# Antibody substitutions at the surface of a cotton Bet v I family protein

The target is a Bet v I/Major latex protein domain-containing protein from Gossypium: MGVVTYEFEVTSPVAPTRLFKAFVLEGLPFQYMKHMIGGHDENNLSYSYSLIEGGPLGDKLEKISYENQFVAAASGRSVCKSSIKFYTVGDYVITEDEIKALIQRSEVVYKAIEAFLLANPDACN

The starting binder is an antibody Fv: VH: QVQLVQSGAEVKKPGASVKVSCKASGYTFTNQDINWVRQATGQGLEWMGWINPDNGNKGYAQKFQGRVTMTRNTSISTAYMELSSLRSEDTAVYYCARFSEFIGHFGAAYWGQGTTVTVSS VL: QSVLTQPPSVSAAPGQKVTISCSGSSSNFRHSFVSWYQQLPGTAPKLLIYDNIFRASGIPDRFSGSKSGTSATLGITGLQTGDEADYYCGTFEFSKILRNVFGGGTKLTVL

The two are predicted to dock like this:
């Protein structure tokens, strides 16, 4: 069993408290997200979750863990800092294409929440 | 073993309504949206809308606004799609589908068997 | 609203490789996921590929997906006569609500 870690960032014009509220507290627009969140810290705008079965796990991955934090940036913008840990089964080596796809997956989720909040200015204030 | 089992075929006259059911099993029904997709004979897949079974929220494709109603009964793990003011072009196979439980997974991994609705005068 | 464009048909001989393209018209296509479905005659669609590149459970590795820019591609190698089906790409767009979008479909003929 091995553990491989990748870090990345996603920027947004939306304030970090709005992103945190929508994604972590409300689970918008993806209701299943709030059912998957294992823990969060409203003071640090951080949260974590893990996938222990299903999806891209197949028989090659035992677990995928995500650790995330929304950080304020200039002009009221946000940076979401993310860390993904892959817990591999046996000697499996995760490919560069798989890593890129899973990072892109996280970016897609954040951009969907951003688009929702921009289209709904009264939400999560 | 997630399963989505739909109600049987329907024959309707123009102007009537049809209500198709989709009974879910093998997972917690309220954890995932149910999507409805239809397919006319020899045509492609057409997304109709989704319902959130936990709170009843829904999102409809613009084409069906005003004619479609999506509901659920959580006590029997069943979603419903009702289409009113039926026309001959509504003749199609109607599917319910569920996305995977994996976060951010946008592929419809589980499909019902389909319900044929025929609208004929 | 986004439109997904697929060729209406493709064909190849048994044992060969075929690719099926899916093109998005919106600038947001880069930030979306593409899924691929196989539909055999008289059956419900079956998920082949989700999240651009990942195979669904039970799908052999001769099916592959890729995505770059405004285009996604389904690849099928070692073509078999049982692969003759309709193939759909799907994606999402997000404005006020999450919307799912399907391509028009591609009929694969194995000659």
């Amino acid at each position: 069993m091995g553990v491989v870690t990748y870090e990345f960032e996603v920027t947004s014009p939306v304030a970090p408290t709005r992103l945190f509220k929508a994604f972590v507290l409300e689970g918008l627009p993806f209701q299943y997200m709030k059912h998957m969140i294992g823990g969060h810290d409203e003071n640090n705008l951080s949260y974590s979750y893990s996938l222990i079965e299903g999806g891209p796990l197949g028989d090659k991955l035992e677990k995928i863990s995500y650790e995330n934090q929304f950080v304020a940036a200039a002009s009221g913008r946000s940076v979401c800092k993310s860390s993904i840990k892959f817990y591999t089964v046996g000697d499996y080596v995760i490919t560069e294409d798989e890593i890129k796809a899973l990072i892109q997956r996280s970016e897609v989720v954040y951009k969907a929440i951003e688009a929702f909040l921009l289209a709904n200015p009264d939400a999560c204030n | 073993q997630v399963q989505l089992v739909q109600s049987g075929a329907e024959v309707k006259k123009p102007g009537a309504s049809v209500k198709v059911s989709c009974k879910a099993s093998g997972y917690t029904f309220t954890n995932q949206d149910i999507n409805w997709v239809r397919q006319a004979t020899g045509q492609g897949l057409e997304w109709m809308g989704w319902i959130n079974p936990d709170n009843g929220n829904k999102g409809y494709a613009q084409k069906f606004q005003g004619r479609v109603t999506m509901t659920r009964n959580t006590s029997i793990s069943t979603a419903y799609m009702e289409l009113s003011s039926l026309r001959s072009e509504d003749t199609a196979v109607y599917y319910c589908a569920r996305f995977s439980e994996f976060i951010g997974h946008f592929g419809a991994a589980y499909w019902g068997q389909g319900t044929t609705v025929t609208v004929s005068s | 609203q986004s439109v997904l464009t697929q060729p209406p048909s493709v064909s190849a001989a048994p044992g060969q490789k075929v690719t099926i393209s899916c093109s998005g018209s919106s600038s947001n296509f880069r930030h979306s996921f593409v899924s691929w479905y196989q539909q055999l005659p008289g059956t419900a669609p079956k998920l082949l590929i989700y999240d651009n590149i990942f195979r669904a459970s039970g799908i052999p590795d001769r099916f592959s997906g890729s995505k770059s820019g405004t285009s996604a591609t389904l690849g099928i190698t070692g073509l078999q006569t049982g692969d003759e089906a309709d193939y759909y790409c799907g994606t999402f767009e997000f404005s006020k609500i999450l919307r799912n979008v399907f391509g028009g479909g591609t009929k694969l003929t194995v000659l």

The site includes a target loop and helix at Pro29–Tyr32, a patch around Gly55, and a helical face running from Ala101 to Ala115. Initially, the heavy chain contacts target Gln31 and Tyr32, while the light chain lines the helical face, where light-chain Asp51 forms a salt bridge with target Arg105. Numbering is sequential along each chain and follows no antibody scheme.

All structures and binding effects are computed rather than measured. Each mutant is compared with the parent, the best design up to that point.

## 1. Light-chain Lys96→Ser

Light-chain Lys96→Ser is expected to leave binding about the same, so the parent stays. Either CDR-L3 side chain only grazes target Phe116, Ala119 and Asn120, suggesting that the charge matters little here.

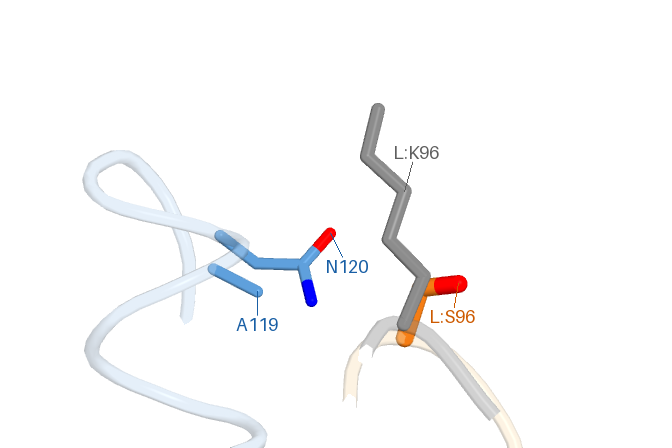
Light-chain Lys96→Ser is shown with the old side chain gray, the new one orange, and target Ala119 and Asn120 blue. In every panel, a dashed line is a polar contact in that particular model; the discussion ignores those that don't recur across predictions.

## 2. Light-chain Ser95→Tyr

The light-chain Ser95→Tyr mutant is expected to be a weaker binder and is dropped. Serine lightly contacts target Ala115, Phe116 and Ala119. Tyrosine may be too bulky there, but the mutant cannot be placed reliably, leaving the cause uncertain.

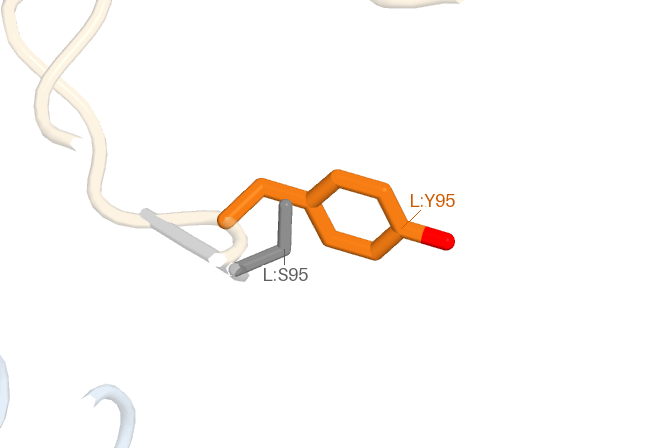
Light-chain Ser95→Tyr is overlaid on the parent's pose.

## 3. Heavy-chain His105→Pro

Heavy-chain His105→Pro is expected to give a stronger binder and is carried forward. Histidine in this CDR-H3 position only brushes target Arg105, whereas proline rests against target Phe30 and Tyr32. Its nonpolar ring plausibly suits these aromatics and may stiffen the loop. Neighbouring heavy-chain Phe106 shifts from target Phe30 to Val108.

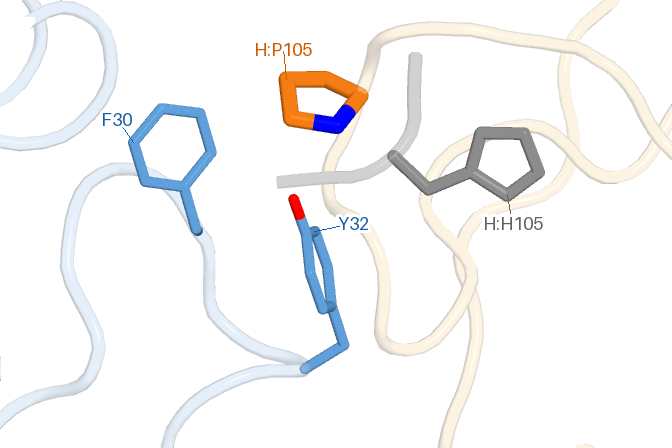
Heavy-chain His105→Pro appears beside target Phe30 and Tyr32, with the old binder overlaid on the new pose.

## 4. Heavy-chain Phe102→Pro and Ile103→His, light-chain Phe33→Leu

Combining heavy-chain Phe102→Pro and Ile103→His with light-chain Phe33→Leu is expected to strengthen binding, and this mutant becomes the parent. Heavy-chain Pro102 keeps contact with target Gly54 and Gly55 but gives up Leu51 and Glu53. Where isoleucine only skimmed target Arg105, heavy-chain His103 meets target Leu51 and hydrogen-bonds through its backbone to Tyr32 and Arg105.

Light-chain Leu33 covers target Gln104, Arg105 and Val108 as phenylalanine did, and light-chain Asn52 gains a hydrogen bond to Gln104. The added polar contacts may help, but no single substitution can be credited.

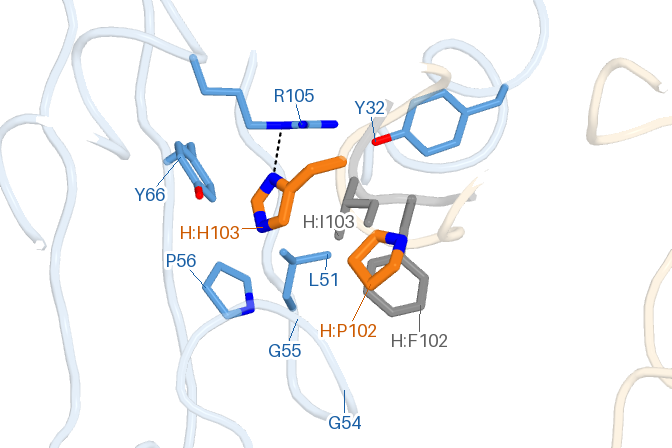
Heavy-chain Phe102→Pro and Ile103→His are shown near target Tyr32, Leu51, Gly54, Gly55 and Arg105.

## 5. Heavy-chain Glu101→Asp and His103→Ser, light-chain Phe94→Pro

With heavy-chain Glu101→Asp and His103→Ser plus light-chain Phe94→Pro, predicted binding is essentially unchanged, and the parent stands. Heavy-chain Asp101 loses a marginal contact with target Tyr32, and serine lacks the hydrogen bonds and packing seen with histidine. Light-chain Pro94 trades target Ala115 for Val108 and Lys111 while keeping Ala112. Gains and losses may cancel.

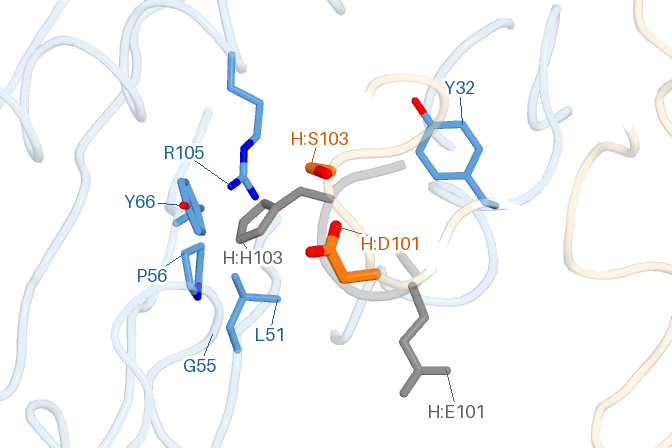
Heavy-chain Glu101→Asp and His103→Ser are shown near target Tyr32, Leu51 and Arg105.

## 6. Heavy-chain Asn31→Asp, light-chain Phe94→Pro

Pairing heavy-chain Asn31→Asp with light-chain Phe94→Pro is expected to yield a stronger binder, and both are kept. Proline again moves the contact from target Ala115 to Val108 and Lys111, and light-chain Phe92 gains packing against target Phe30 and Ala112. Heavy-chain Asp31 loses asparagine's contact with target His35 and only grazes Gln31. A closer CDR-L3 fit is plausible, although neither substitution is tested alone.

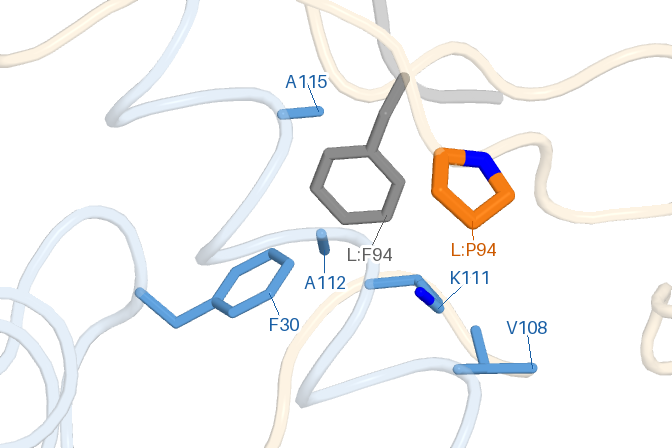
Light-chain Phe94→Pro is shown with target Val108, Lys111, Ala112 and Ala115.

## 7. Light-chain Asp51→Gly

The light-chain Asp51→Gly mutant is expected to be a much weaker binder and is discarded. Glycine removes the CDR-L2 carboxylate that pairs with target Arg105, and no dependable binding orientation emerges. The salt bridge probably anchors the interface, though added loop flexibility could also matter.

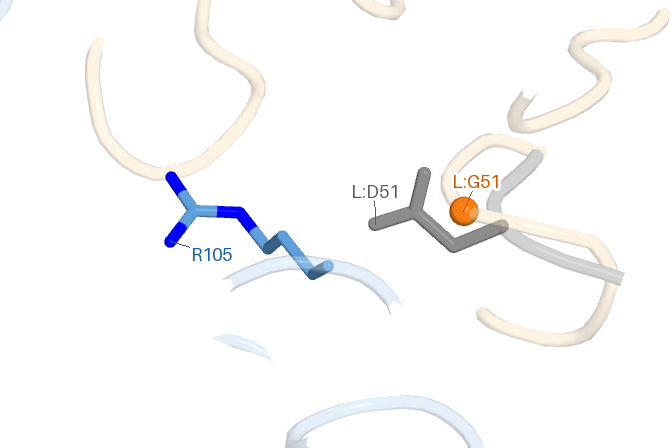
Light-chain Asp51→Gly is shown beside target Arg105.

## 8. Heavy-chain Gln32→Ala, light-chain Phe92→Ile

Heavy-chain Gln32→Ala with light-chain Phe92→Ile is expected to bind much like the parent and is not adopted. Alanine, like glutamine, scarcely reaches target Gln31. Isoleucine loses the aromatic ring's contacts with target Phe30, Val108 and Ala112. New hydrogen bonds from heavy-chain Asp33 and Asn52 to the target backbone may compensate.

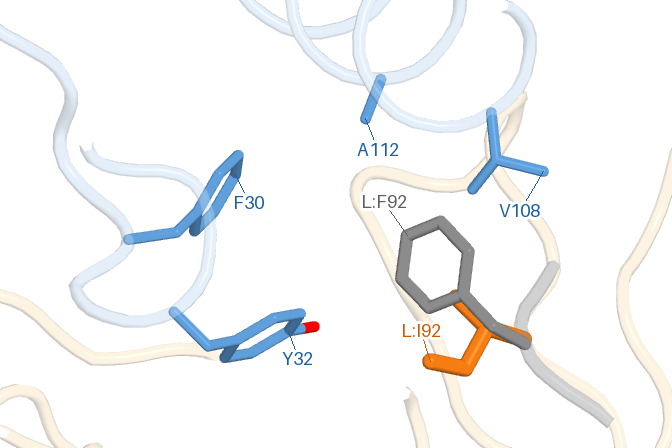
Light-chain Phe92→Ile is shown among target Phe30, Tyr32, Val108 and Ala112.

## 9. Heavy-chain Asp33→Trp

Heavy-chain Asp33→Trp is expected to make a stronger binder, which becomes the parent. Aspartate in this CDR-H1 position has little contact with target Phe30 and Gln31. Tryptophan lies against target Pro29 and Phe30 and hydrogen-bonds to the Pro29 backbone, as heavy-chain Asn52 now does too. The indole's broad nonpolar face and hydrogen-bond donor appear to suit this loop, even though light-chain Phe92 and Leu98 lose contact with target Phe30.

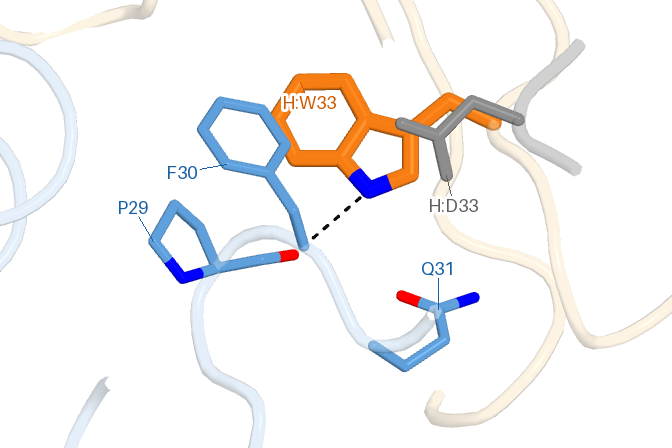
Heavy-chain Asp33→Trp is shown with target Pro29, Phe30 and Gln31.

## 10. Heavy-chain Lys58→Thr, light-chain Lys96→Ala

Together, heavy-chain Lys58→Thr and light-chain Lys96→Ala make little difference to predicted binding, and neither is retained. Heavy-chain position 58 has no persistent target contact in either form. Alanine loosens the light-chain lysine's contact with target Ala119, again suggesting that this side chain is dispensable.

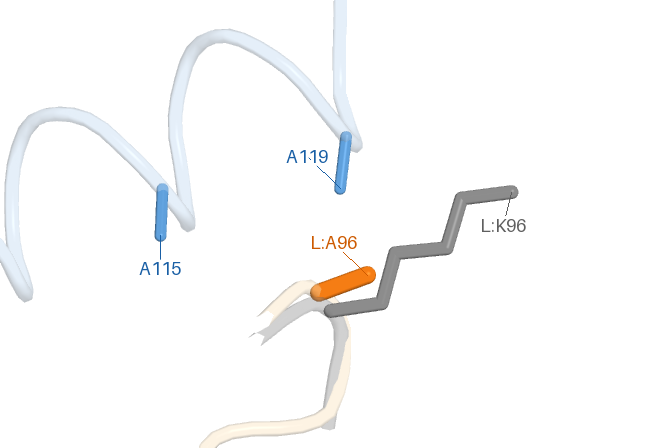
Light-chain Lys96→Ala is shown near target Ala115 and Ala119.

## 11. Light-chain Leu98→Trp

Light-chain Leu98→Trp is expected to produce a weaker binder, so leucine stays. Tryptophan keeps leucine's contacts with target Pro29 and Ala112, adds Phe116, and hydrogen-bonds to the Ala112 backbone. These gains do not explain the result. Heavy-chain Asn52 loses its bond to target Pro29, so the larger ring may disturb the neighbouring fit.

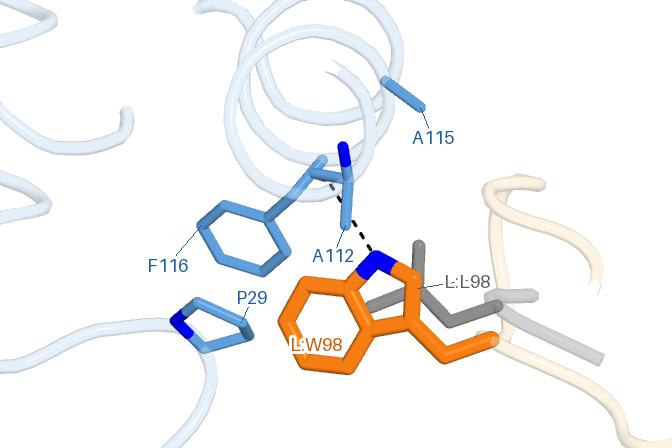
Light-chain Leu98→Trp is shown with target Pro29, Ala112, Ala115 and Phe116.

## 12. Light-chain Ser32→His, Leu33→Glu and Phe92→Tyr

The mutant carrying light-chain Ser32→His, Leu33→Glu and Phe92→Tyr is expected to be a far weaker binder and is set aside. In the parent, the serine backbone hydrogen-bonds to target Gln104, leucine covers Gln104, Arg105 and Val108, and phenylalanine meets Val108 and Ala112. The mutant has no trustworthy modelled position. Burying a charge or hydroxyl near target Val108 may be costly, but the substitutions' effects cannot be separated.

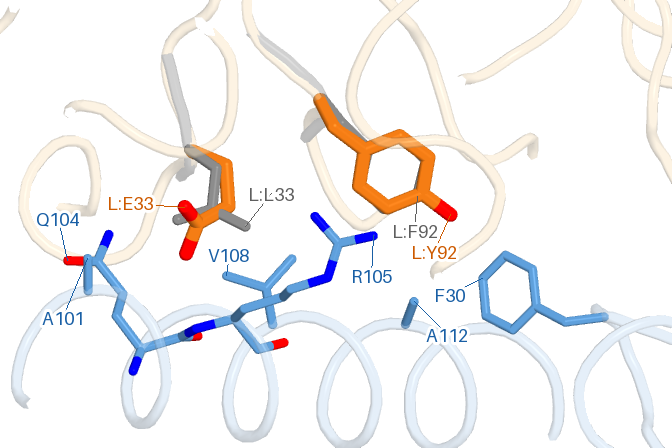
Light-chain Leu33→Glu and Phe92→Tyr are shown near target Gln104, Arg105, Val108 and Ala112.

## 13. Heavy-chain Asn57→Tyr, light-chain Arg30→Glu

Heavy-chain Asn57→Tyr plus light-chain Arg30→Glu is expected to give a comparable binder, leaving the parent in place. Tyrosine reaches target Phe116 and Asn120, where asparagine had no lasting contact, without evident net benefit. Light-chain position 30 bonds to target Gln104 through its backbone in both forms, which may explain why charge reversal is tolerated.

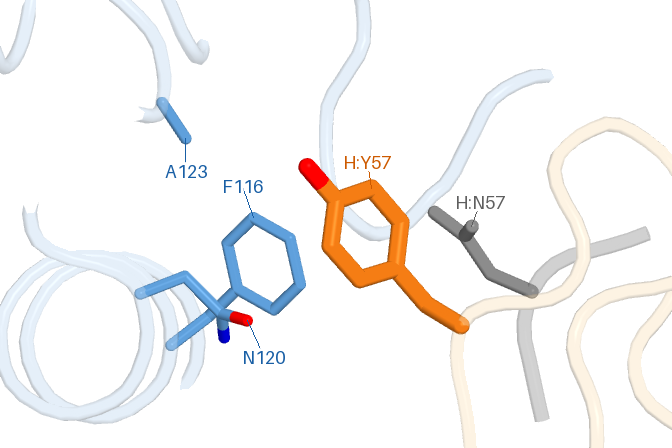
Heavy-chain Asn57→Tyr is shown with target Phe116, Asn120 and Ala123.

## 14. Heavy-chain His103→Gln, light-chain Phe54→Tyr and Arg55→Gln

After heavy-chain His103→Gln and light-chain Phe54→Tyr and Arg55→Gln, expected binding remains similar, and the parent is kept. Heavy-chain Gln103 preserves the backbone bond to target Arg105 and adds a side-chain bond and packing there. Light-chain Tyr54 contacts target Pro56 instead of Leu57, Glu98, Ala101 and Leu102, possibly offsetting that gain. Light-chain position 55 makes no stable contact either way.

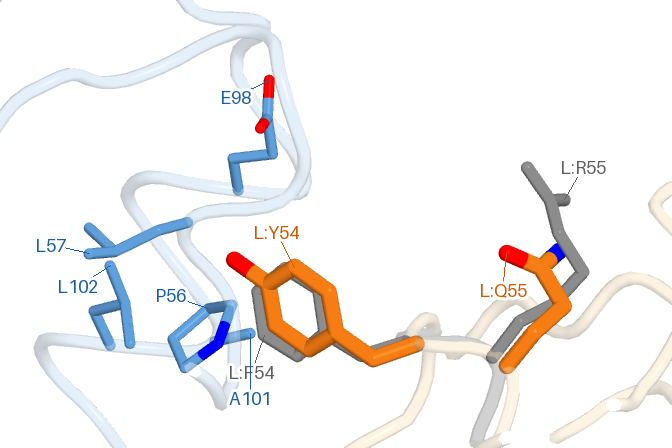
Light-chain Phe54→Tyr and Arg55→Gln are shown with target Pro56, Leu57, Glu98, Ala101 and Leu102.

## The resulting design and the target's preferences

The best design overall is mutant 9: VH: QVQLVQSGAEVKKPGASVKVSCKASGYTFTDQWINWVRQATGQGLEWMGWINPDNGNKGYAQKFQGRVTMTRNTSISTAYMELSSLRSEDTAVYYCARFSEPHGPFGAAYWGQGTTVTVSS VL: QSVLTQPPSVSAAPGQKVTISCSGSSSNFRHSLVSWYQQLPGTAPKLLIYDNIFRASGIPDRFSGSKSGTSATLGITGLQTGDEADYYCGTFEPSKILRNVFGGGTKLTVL

It carries heavy-chain Asn31→Asp, Asp33→Trp, Phe102→Pro, Ile103→His and His105→Pro, with light-chain Phe33→Leu and Phe94→Pro. It is expected to be a much stronger binder than the starting antibody. Its interface is modelled with confidence and includes a hydrogen bond from heavy-chain Asp31 to target His35.

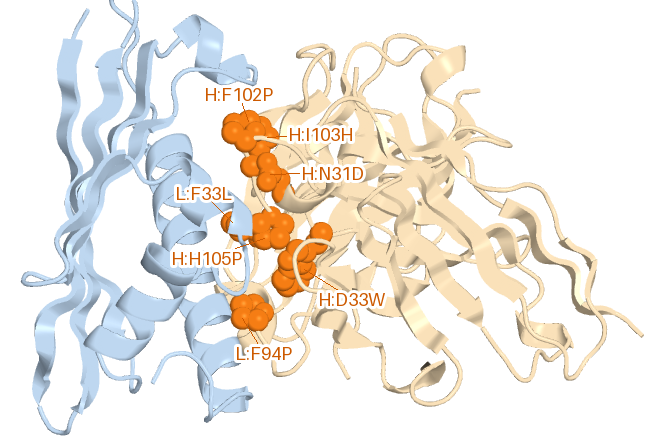
The final complex shows the target in pale blue, the binder in pale orange, and side chains that differ from the start as orange spheres.

Around target Pro29–Tyr32, the predictions favor nonpolar rings: tryptophan at heavy-chain 33, which also bonds to the target backbone, and proline at heavy-chain 105. Opposite target Arg105, they favor the negative charge of light-chain Asp51. Single substitutions support each of these choices. With less direct evidence, they favor nonpolar cover over target Val108 and Ala112, supplied by heavy-chain Phe106 and light-chain Leu33, Phe92, Pro94 and Leu98.

Light-chain position 96 appears tolerant, and extra contacts alone do not ensure stronger predicted binding. The predictions disfavor removing the salt bridge, placing large aromatics at light-chain 95 or 98 and, more tentatively, adding charged or polar groups beside target Val108.